# Recognition of a RelE/ParE family toxin by a helical minibinder

The target was a RelE/ParE family toxin from a type II toxin-antitoxin system of *Parabacteroides*.

Target sequence: MVTHLDWSAKARRNLNQIFVYYKKKSGQAAVRLFNKILDEAETLLIFPEAGKIEPLGEDMQICYRSLVIEKHFKLIYYSKNDAIRIVAIWDCRRNPSSFKQFVGK

The site was largely helical, with strand and loop residues from near the target's N terminus along one edge. It combined nonpolar side chains, including Phe19, Val31, Phe34, Leu45 and Ile46, with the acidic pair Asp39 and Glu42. The binder was a 66-residue protein with two helices.

Starting binder sequence: RPMTDAEIRAWAEDVAEKRQKLVFALADSLGDKGDQEQAKADFDAQMDASLKHLQDKFVRLMKEKQ

Structure prediction before any mutation:
Amino acid sequence: MVTHLDWSAKARRNLNQIFVYYKKKSGQAAVRLFNKILDEAETLLIFPEAGKIEPLGEDMQICYRSLVIEKHFKLIYYSKNDAIRIVAIWDCRRNPSSFKQFVGK
Amino acid sequence: RPMTDAEIRAWAEDVAEKRQKLVFALADSLGDKGDQEQAKADFDAQMDASLKHLQDKFVRLMKEKQ
Repeated sequence: MVTHLDWSAKARRNLNQIFVYYKKKSGQAAVRLFNKILDEAETLLIFPEAGKIEPLGEDMQICYRSLVIEKHFKLIYYSKNDAIRIVAIWDCRRNPSSFKQFVGK
Repeated sequence: RPMTDAEIRAWAEDVAEKRQKLVFALADSLGDKGDQEQAKADFDAQMDASLKHLQDKFVRLMKEKQ
């Protein structure tokens, strides 16, 4: 049974960047988006395979999965032991060819 | 063996506590002190509703999972 989320340093930086960006427009919108991201991530504790296998990462050594949040953000994660490791929040509007470089670091 | 509703709600409370620690760490990473305090206040204002939502969701999802 999965027992916890493990947010990588990169994922935490992505959350910070998203929050700072949206706070400039509306502090309430930033909080709402952030809580939505966390709420979606926490569903993985019950359904760790809820995210689809990420097509852009299929030839990588780790089987990455993703959840789409708010139309264009993807929560990129994989299962490891009793944890869900969240490695990044990817903006789907970016060039797909940069995906491996973005999640691999 | 199967979790009771009370056990699921207690688990969701632990998850919500971990969420709150993460969002406060995010707020602390903001450069401006006023922004830090405002972000914490905004997240804190949503805390009771977020906990209720998470508890209700976890009970529903665990029933679906069986």

Each design was made from, and compared with, the best so far, called the working design. All structures were computed, so every binding effect is a prediction rather than a measurement.

## 1. p.Ile8Thr

The p.Ile8Thr variant was predicted to bind about as well as the starting design. Neither isoleucine nor threonine at this position in the first helix made steady contact with the target, which probably explained the tolerance for a smaller, more polar side chain. The replacement was not retained.

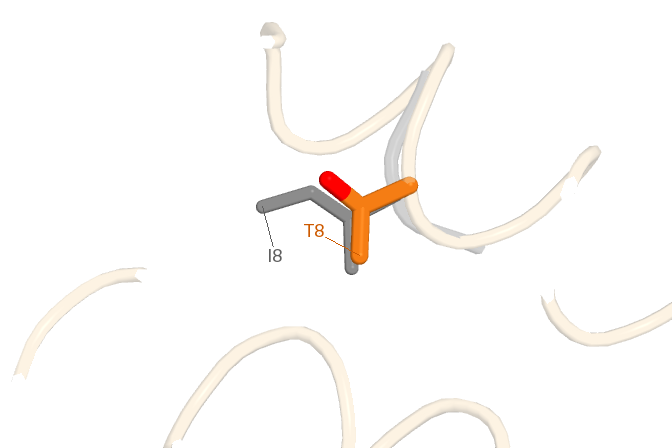
The binder's p.Ile8Thr, with the old side chain gray and the new one orange; target residues, blue in the close-ups, are too distant to appear here. Throughout, dashed lines are the polar contacts of just the one model drawn; a bond that most other predictions lack is treated as absent in the text.

## 2. p.Leu26Gln

Relative to the working design, p.Leu26Gln greatly reduced predicted binding. In the first helix, Leu26 had rested against target Leu15, Asn16 and Phe34. Glutamine kept the Asn16 and Phe34 contacts and hydrogen-bonded to the backbone of target Arg12, but lost Leu15. Binder Phe43 also lost its packing against target Phe19, Val31 and Phe34. The new hydrogen bond apparently could not compensate for disturbing a nonpolar cluster, and Leu26 stayed.

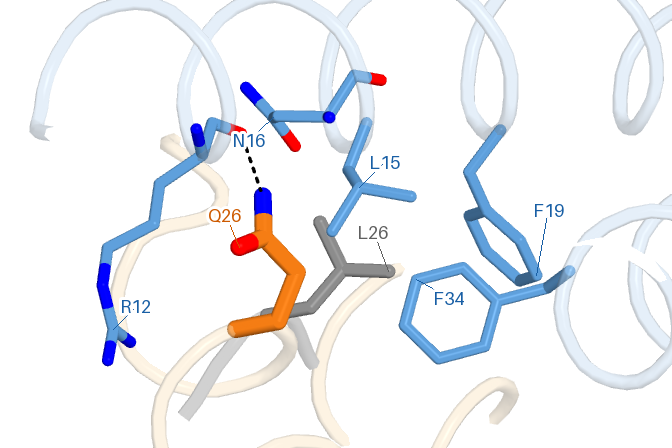
The binder's p.Leu26Gln beside target Arg12, Leu15, Asn16, Phe19 and Phe34.

## 3. p.Glu64Leu

Compared with the working design, p.Glu64Leu produced equivalent predicted binding. Position 64, near the end of the second helix, had no consistent target contact with either side chain, so the added hydrophobic surface seemed to find no partner. The working design was unchanged.

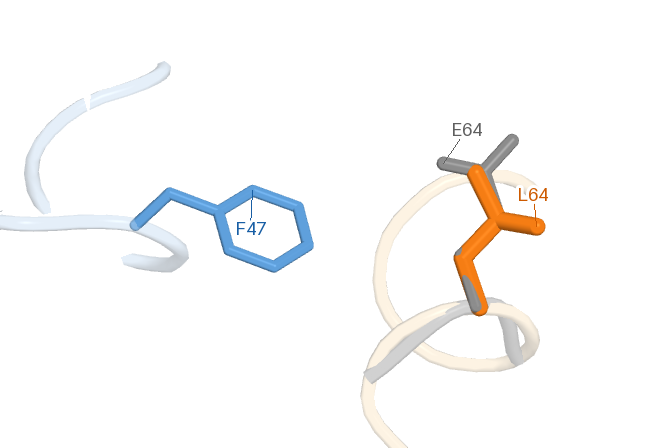
The binder's p.Glu64Leu near target Phe47.

## 4. p.Asp42Leu

In the second helix, p.Asp42Leu left modeled binding essentially as it was. Aspartate had touched target Val31, and leucine reached Gly27 as well, while binder Gln38 gained a hydrogen bond to target Lys23. The added contacts brought no evident advantage, and the replacement was set aside.

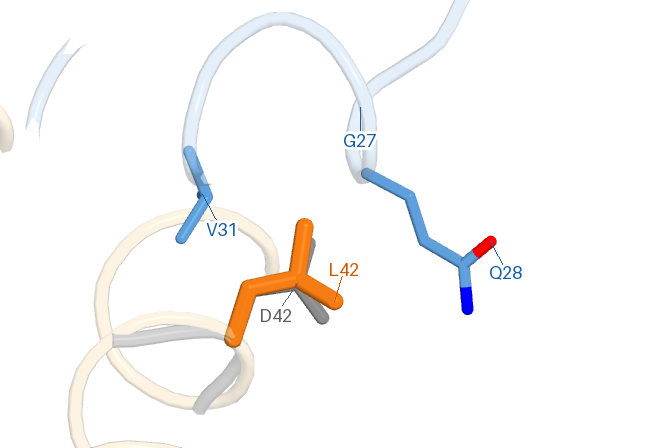
The binder's p.Asp42Leu beside target Gly27, Gln28 and Val31.

## 5. p.Leu61Trp

Under p.Leu61Trp, predicted affinity fell steeply. Tryptophan lay against target Ile46 and Phe47 just as leucine had, but contacts elsewhere along the second helix disappeared. Binder Ala39 left target Phe19, His53 lost its hydrogen bond to target Asp39, and Lys57 lost its bond to that residue's backbone. The bulky indole may have shifted the helix. Leu61 was kept.

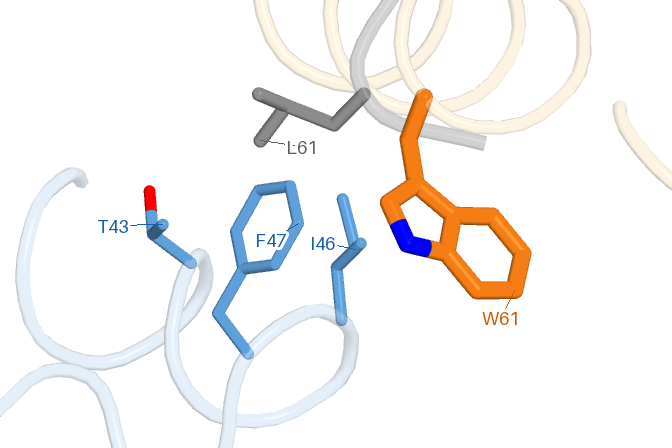
The binder's p.Leu61Trp beside target Thr43, Ile46 and Phe47.

## 6. p.Leu22Phe + p.Glu64Arg + p.Lys65Ser

Introduced together, p.Leu22Phe + p.Glu64Arg + p.Lys65Ser severely compromised computed affinity. In the first helix, Phe22 preserved leucine's contacts with target Trp7 and Arg12 and added Leu15 and Leu38. Position 64 remained out of contact. Ser65 still touched target Phe47 but lacked lysine's hydrogen bond to the Ile46 backbone. Loss of that bond or crowding by the new ring might have been responsible, but the effects could not be separated. None was retained.

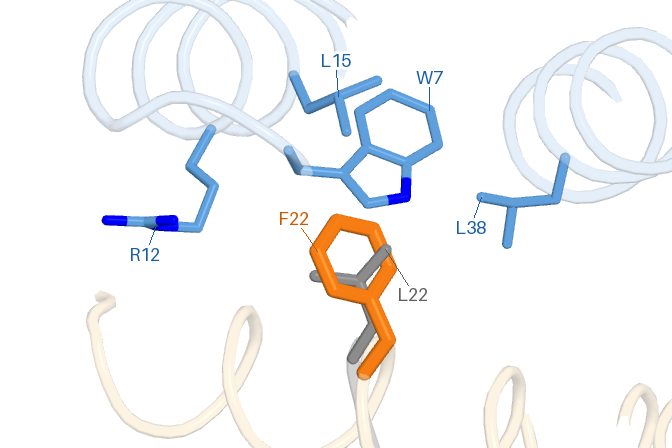
The binder's p.Leu22Phe among target Trp7, Arg12, Leu15 and Leu38.

## 7. p.Arg19Glu + p.Leu22Met + p.Ser29Asn

The p.Arg19Glu + p.Leu22Met + p.Ser29Asn variant was expected to bind far worse, and it could not be placed reliably on the target. All three positions lay in the first helix. Arg19 had touched target Leu38 and formed salt bridges with Asp39 and Glu42, Leu22 had met Trp7 and Arg12, and Ser29 had hydrogen-bonded to Asn16. Charge reversal beside the acidic pair was a plausible cause, although this design did not isolate it. The set was discarded.

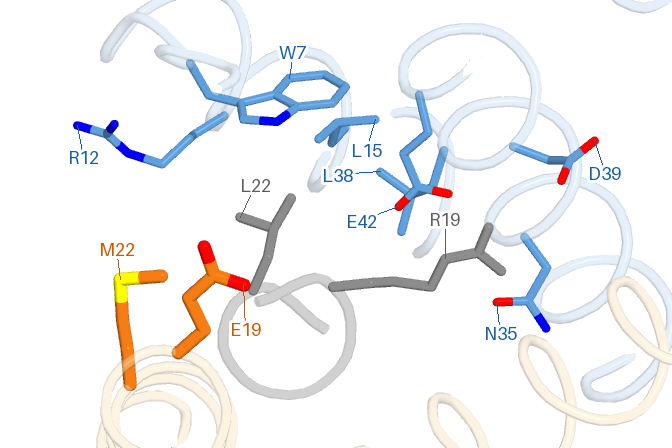
The binder's p.Arg19Glu and p.Leu22Met, laid onto the earlier design's pose, near target Trp7, Arg12, Leu38, Asp39 and Glu42.

## 8. p.Val23Asp

The predicted effect of p.Val23Asp was a large reduction in binding. Valine in the first helix had packed against target Phe34, whereas aspartate only grazed it. A carboxylate is costly to remove from water, and an aromatic face probably offered little in return. Val23 remained.

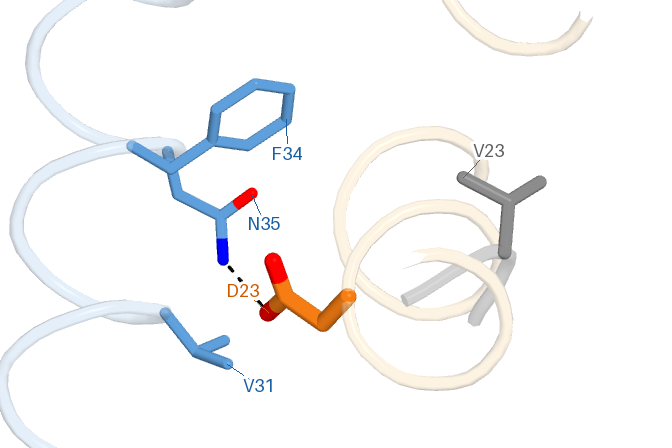
The binder's p.Val23Asp near target Val31, Phe34 and Asn35, with the old binder laid onto the new pose.

## 9. p.Trp11Phe + p.Lys18Arg + p.Glu64Leu

Compared with the working design, p.Trp11Phe + p.Lys18Arg + p.Glu64Leu produced tighter predicted binding. In the first helix, Phe11 kept tryptophan's contacts with target Met1 and Leu45 and exchanged Ile46 for Thr3. Arg18 lay against target His4, where lysine had found no steady partner, and binder Leu22 gained target Leu38. Leu64 made no lasting contact and had been neutral alone. A closer fit to the target's N-terminal edge therefore seemed the likely explanation, although neither Phe11 nor Arg18 could be credited individually. All three were carried forward in the new working design.

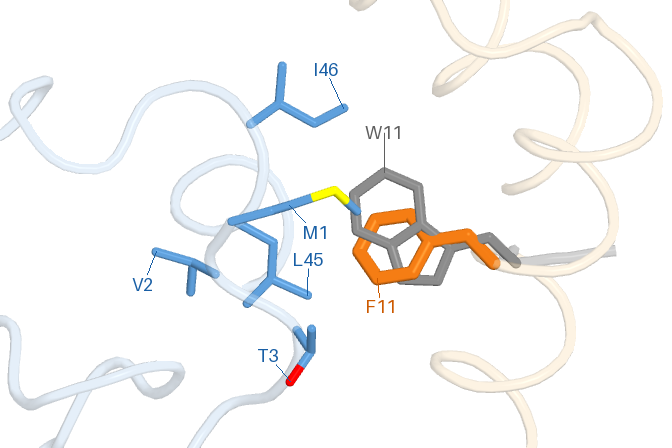
The binder's p.Trp11Phe beside target Met1, Val2, Thr3, Leu45 and Ile46.

## 10. p.Val23Leu + p.Ala39Arg + p.Phe58Leu

Spanning both helices, p.Val23Leu + p.Ala39Arg + p.Phe58Leu greatly weakened modeled binding. Leu23 reached target Phe34, whereas valine in the working design only brushed Leu38. Arg39 lost alanine's contact with target Phe19. Leu58 kept target Ile46 but gave up Glu42, which binder Leu54 now touched. Binder Arg19 also lost a hydrogen bond to target Asn35, while Leu22 and Leu26 parted from target Leu38 and Asn16, respectively. These scattered losses suggested poorer seating overall, with no single cause identifiable. The set was not kept.

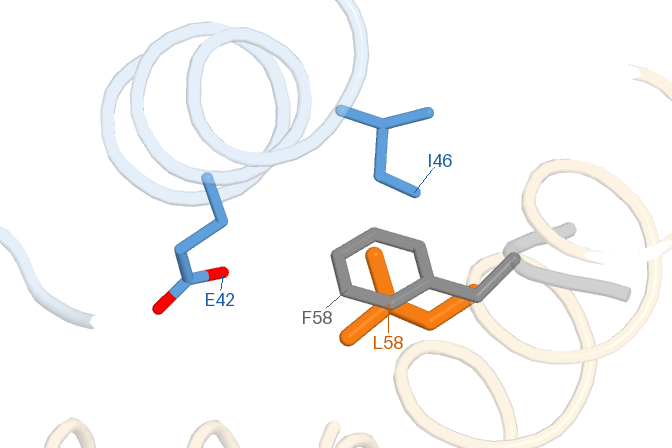
The binder's p.Phe58Leu beside target Glu42 and Ile46.

## 11. p.Arg19Glu

Under p.Arg19Glu alone, predicted affinity dropped sharply, and no dependable bound arrangement emerged. Arginine had hydrogen-bonded to target Asn35, lain against Leu38 and Asp39, and paired its charge with Asp39 and Glu42. Glutamate presumably turned that attraction into repulsion. A similar effect could have sufficed to explain design 7. Arg19 was preserved.

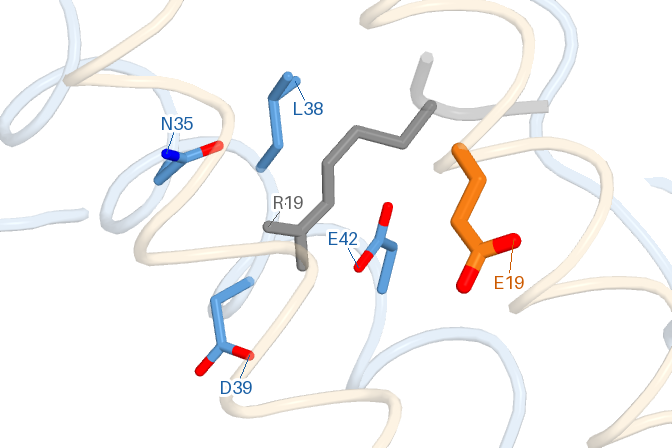
The binder's p.Arg19Glu, laid onto the earlier design's pose, beside target Asn35, Leu38, Asp39 and Glu42.

## 12. p.Arg18Asn + p.Lys57Tyr + p.Lys65Phe

Introduced into the working design, p.Arg18Asn + p.Lys57Tyr + p.Lys65Phe gave a much lower computed affinity and an uncertain placement. Arg18 had contacted target His4. In the second helix, Lys57 had engaged both the carboxylate and the backbone of target Asp39, while Lys65 had bonded to the Ile46 backbone and touched Phe47. Removing three positive charges, one facing an acid, probably cost polar anchoring, but the individual effects were unresolved. The set was dropped.

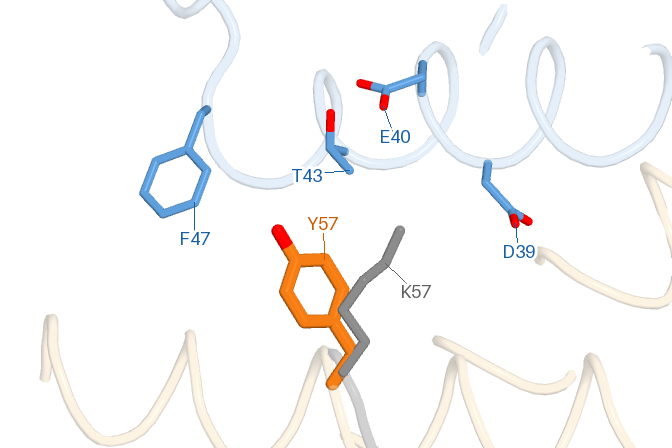
The binder's p.Lys57Tyr near target Asp39, Glu40, Thr43 and Phe47.

## 13. p.Leu26Thr + p.Ala39Arg + p.Asp42Ala

The p.Leu26Thr + p.Ala39Arg + p.Asp42Ala variant was predicted to bind much more weakly. Thr26 kept target Phe34 but lost Leu15 and Asn16. Arg39 touched target Lys23 instead of Phe19, bringing like charges together, and Ala42 lost target Val31. Binder Val23 gained target Phe34, but Arg19, Leu22 and Asp35 lost contacts with target Asn35, Leu38 and Lys23, respectively. The result agreed with a need for nonpolar bulk at position 26, without isolating it. None was retained.

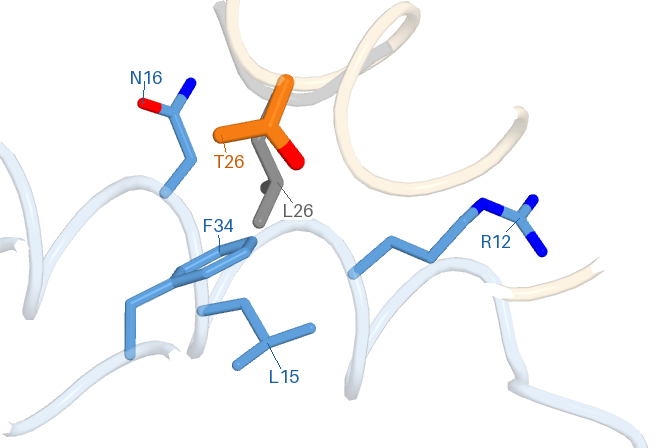
The binder's p.Leu26Thr beside target Arg12, Leu15, Asn16 and Phe34.

## 14. p.Asp35Asn + p.Leu54Ile + p.Lys57Pro

The modeled effect of p.Asp35Asn + p.Leu54Ile + p.Lys57Pro was a severe loss of binding, with no well-defined complex. In the second helix, Asp35 had formed a salt bridge with target Lys23, and Lys57 another with target Asp39. Leu54 had only skimmed target Asp39 and Glu42. The replacements removed both bridging charges, and proline, which lacks a backbone amide hydrogen, may also have distorted the helix. The working design stood.

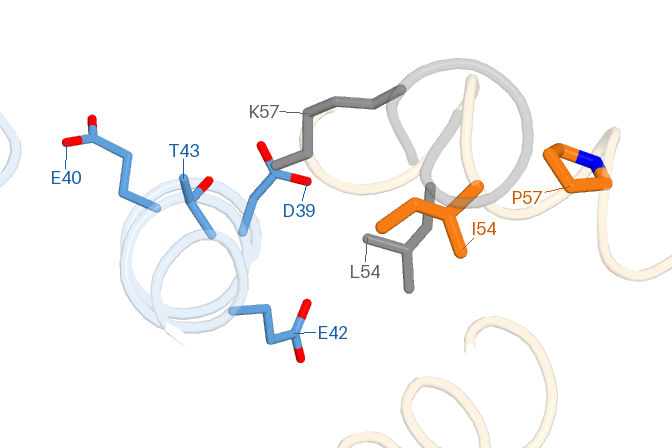
The binder's p.Lys57Pro and p.Leu54Ile, laid onto the earlier design's pose, near target Asp39, Glu40, Glu42 and Thr43.

## 15. p.Arg19Glu + p.Phe43Met + p.Lys65Glu

Against the working design, p.Arg19Glu + p.Phe43Met + p.Lys65Glu produced far looser predicted binding, and the binder's position was unresolved. Arg19 had engaged the acidic pair, Phe43 had covered target Phe19, Val31 and Phe34, and Lys65 had met Ile46 and Phe47. Because p.Arg19Glu alone had a similar outcome, little could be inferred about the other two. The set was discarded.

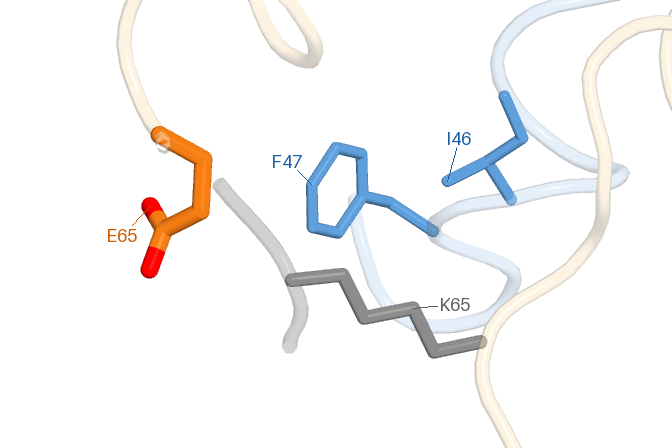
The binder's p.Lys65Glu, laid onto the earlier design's pose, near target Ile46 and Phe47.

## 16. p.Val15Lys + p.Ser50Thr + p.Lys57Asn

Distributed over both helices, p.Val15Lys + p.Ser50Thr + p.Lys57Asn substantially weakened computed binding. Lys15 exchanged valine's packing against target Glu42 and Leu45 for a salt bridge with Glu42. Thr50 lost serine's marginal contact with target Asn35, and Asn57 no longer engaged target Asp39. Binder Leu22 and Val23 gained target Phe34, but Phe43 lost Phe19 and Phe34, and binder Asp42 lost Val31. The new ion pair apparently did not offset the combined losses, and the set was not kept.

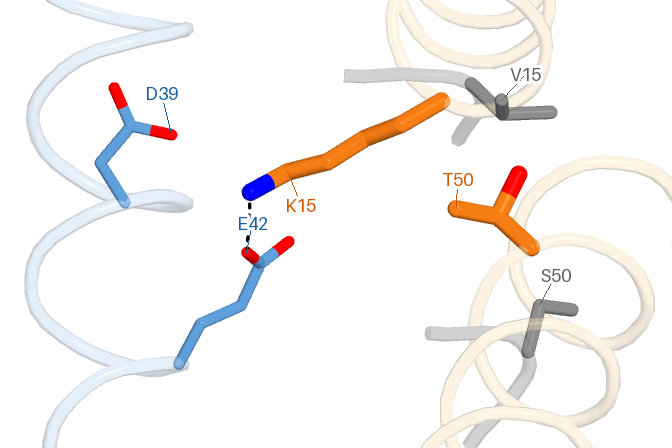
The binder's p.Val15Lys and p.Ser50Thr near target Asp39 and Glu42, with the old binder laid onto the new pose.

## 17. p.Val23Phe

Under p.Val23Phe, predicted affinity rose. Valine had scarcely reached target Leu38, whereas phenylalanine settled against Phe19, Val31 and Phe34. Binder Arg19 and Leu22 also gained target Phe34, and Gln46 hydrogen-bonded to the backbone of target Gln28. In exchange, binder Leu22, Leu30 and Asp35 lost packing against target Leu38, Phe19 and Lys23, respectively. The ring probably filled a nonpolar space that valine had left partly empty and that had suited aspartate poorly. The replacement was carried forward.

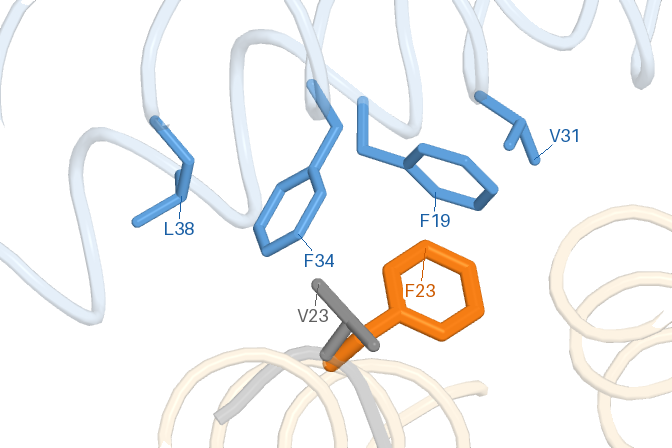
The binder's p.Val23Phe among target Phe19, Val31, Phe34 and Leu38.

## The final design

Design 17 was the best overall, carrying p.Trp11Phe + p.Lys18Arg + p.Val23Phe + p.Glu64Leu. It was predicted to bind far better than the starting design, with a confidently modeled interface.

Final binder sequence: RPMTDAEIRAFAEDVAERRQKLFFALADSLGDKGDQEQAKADFDAQMDASLKHLQDKFVRLMKLKQ

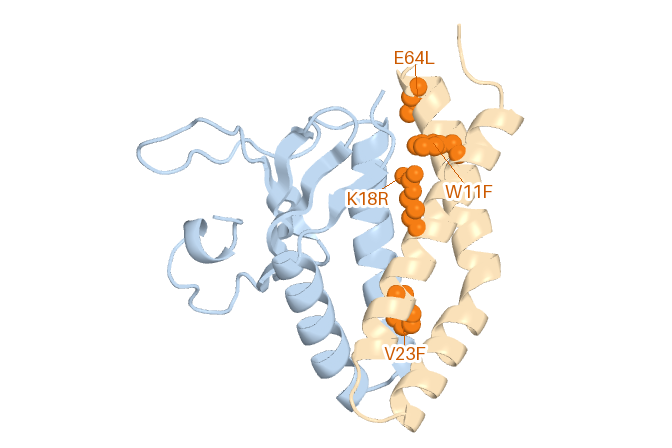
The final complex, with the target pale blue, the binder pale orange and side chains that differ from the start shown as orange spheres.

## What the target wants from a binder

The predictions favored nonpolar coverage of target Leu15, Phe19, Val31 and Phe34. Binder Phe23, Leu26 and Phe43 supplied it, with Leu22 alongside reaching target Trp7 and Arg12. Position 23 did best with an aromatic ring, and position 26 with leucine. Aspartate at the former and glutamine at the latter were strongly disfavored.

Opposite target Asp39 and Glu42, the models favored positive charge, most clearly binder Arg19. Binder Lys57 and Lys65 donated hydrogen bonds to the target backbone and appeared worth preserving, although they were only replaced in combinations. Binder Ser29 and Asp35 supplied polar partners for target Asn16 and Lys23.

Binder Phe11 and Arg18 were favored jointly along the target's N-terminal edge. Val15, Phe58, Leu61 and Met62 provided nonpolar packing around target Leu45, Ile46 and Phe47, where extra bulk at position 61 was disfavored. Binder positions 8, 42 and 64 tolerated the single replacements tried. Above all, the predictions argued against glutamate at binder position 19, polar groups in the nonpolar cluster, and added contacts that came at the expense of established ones.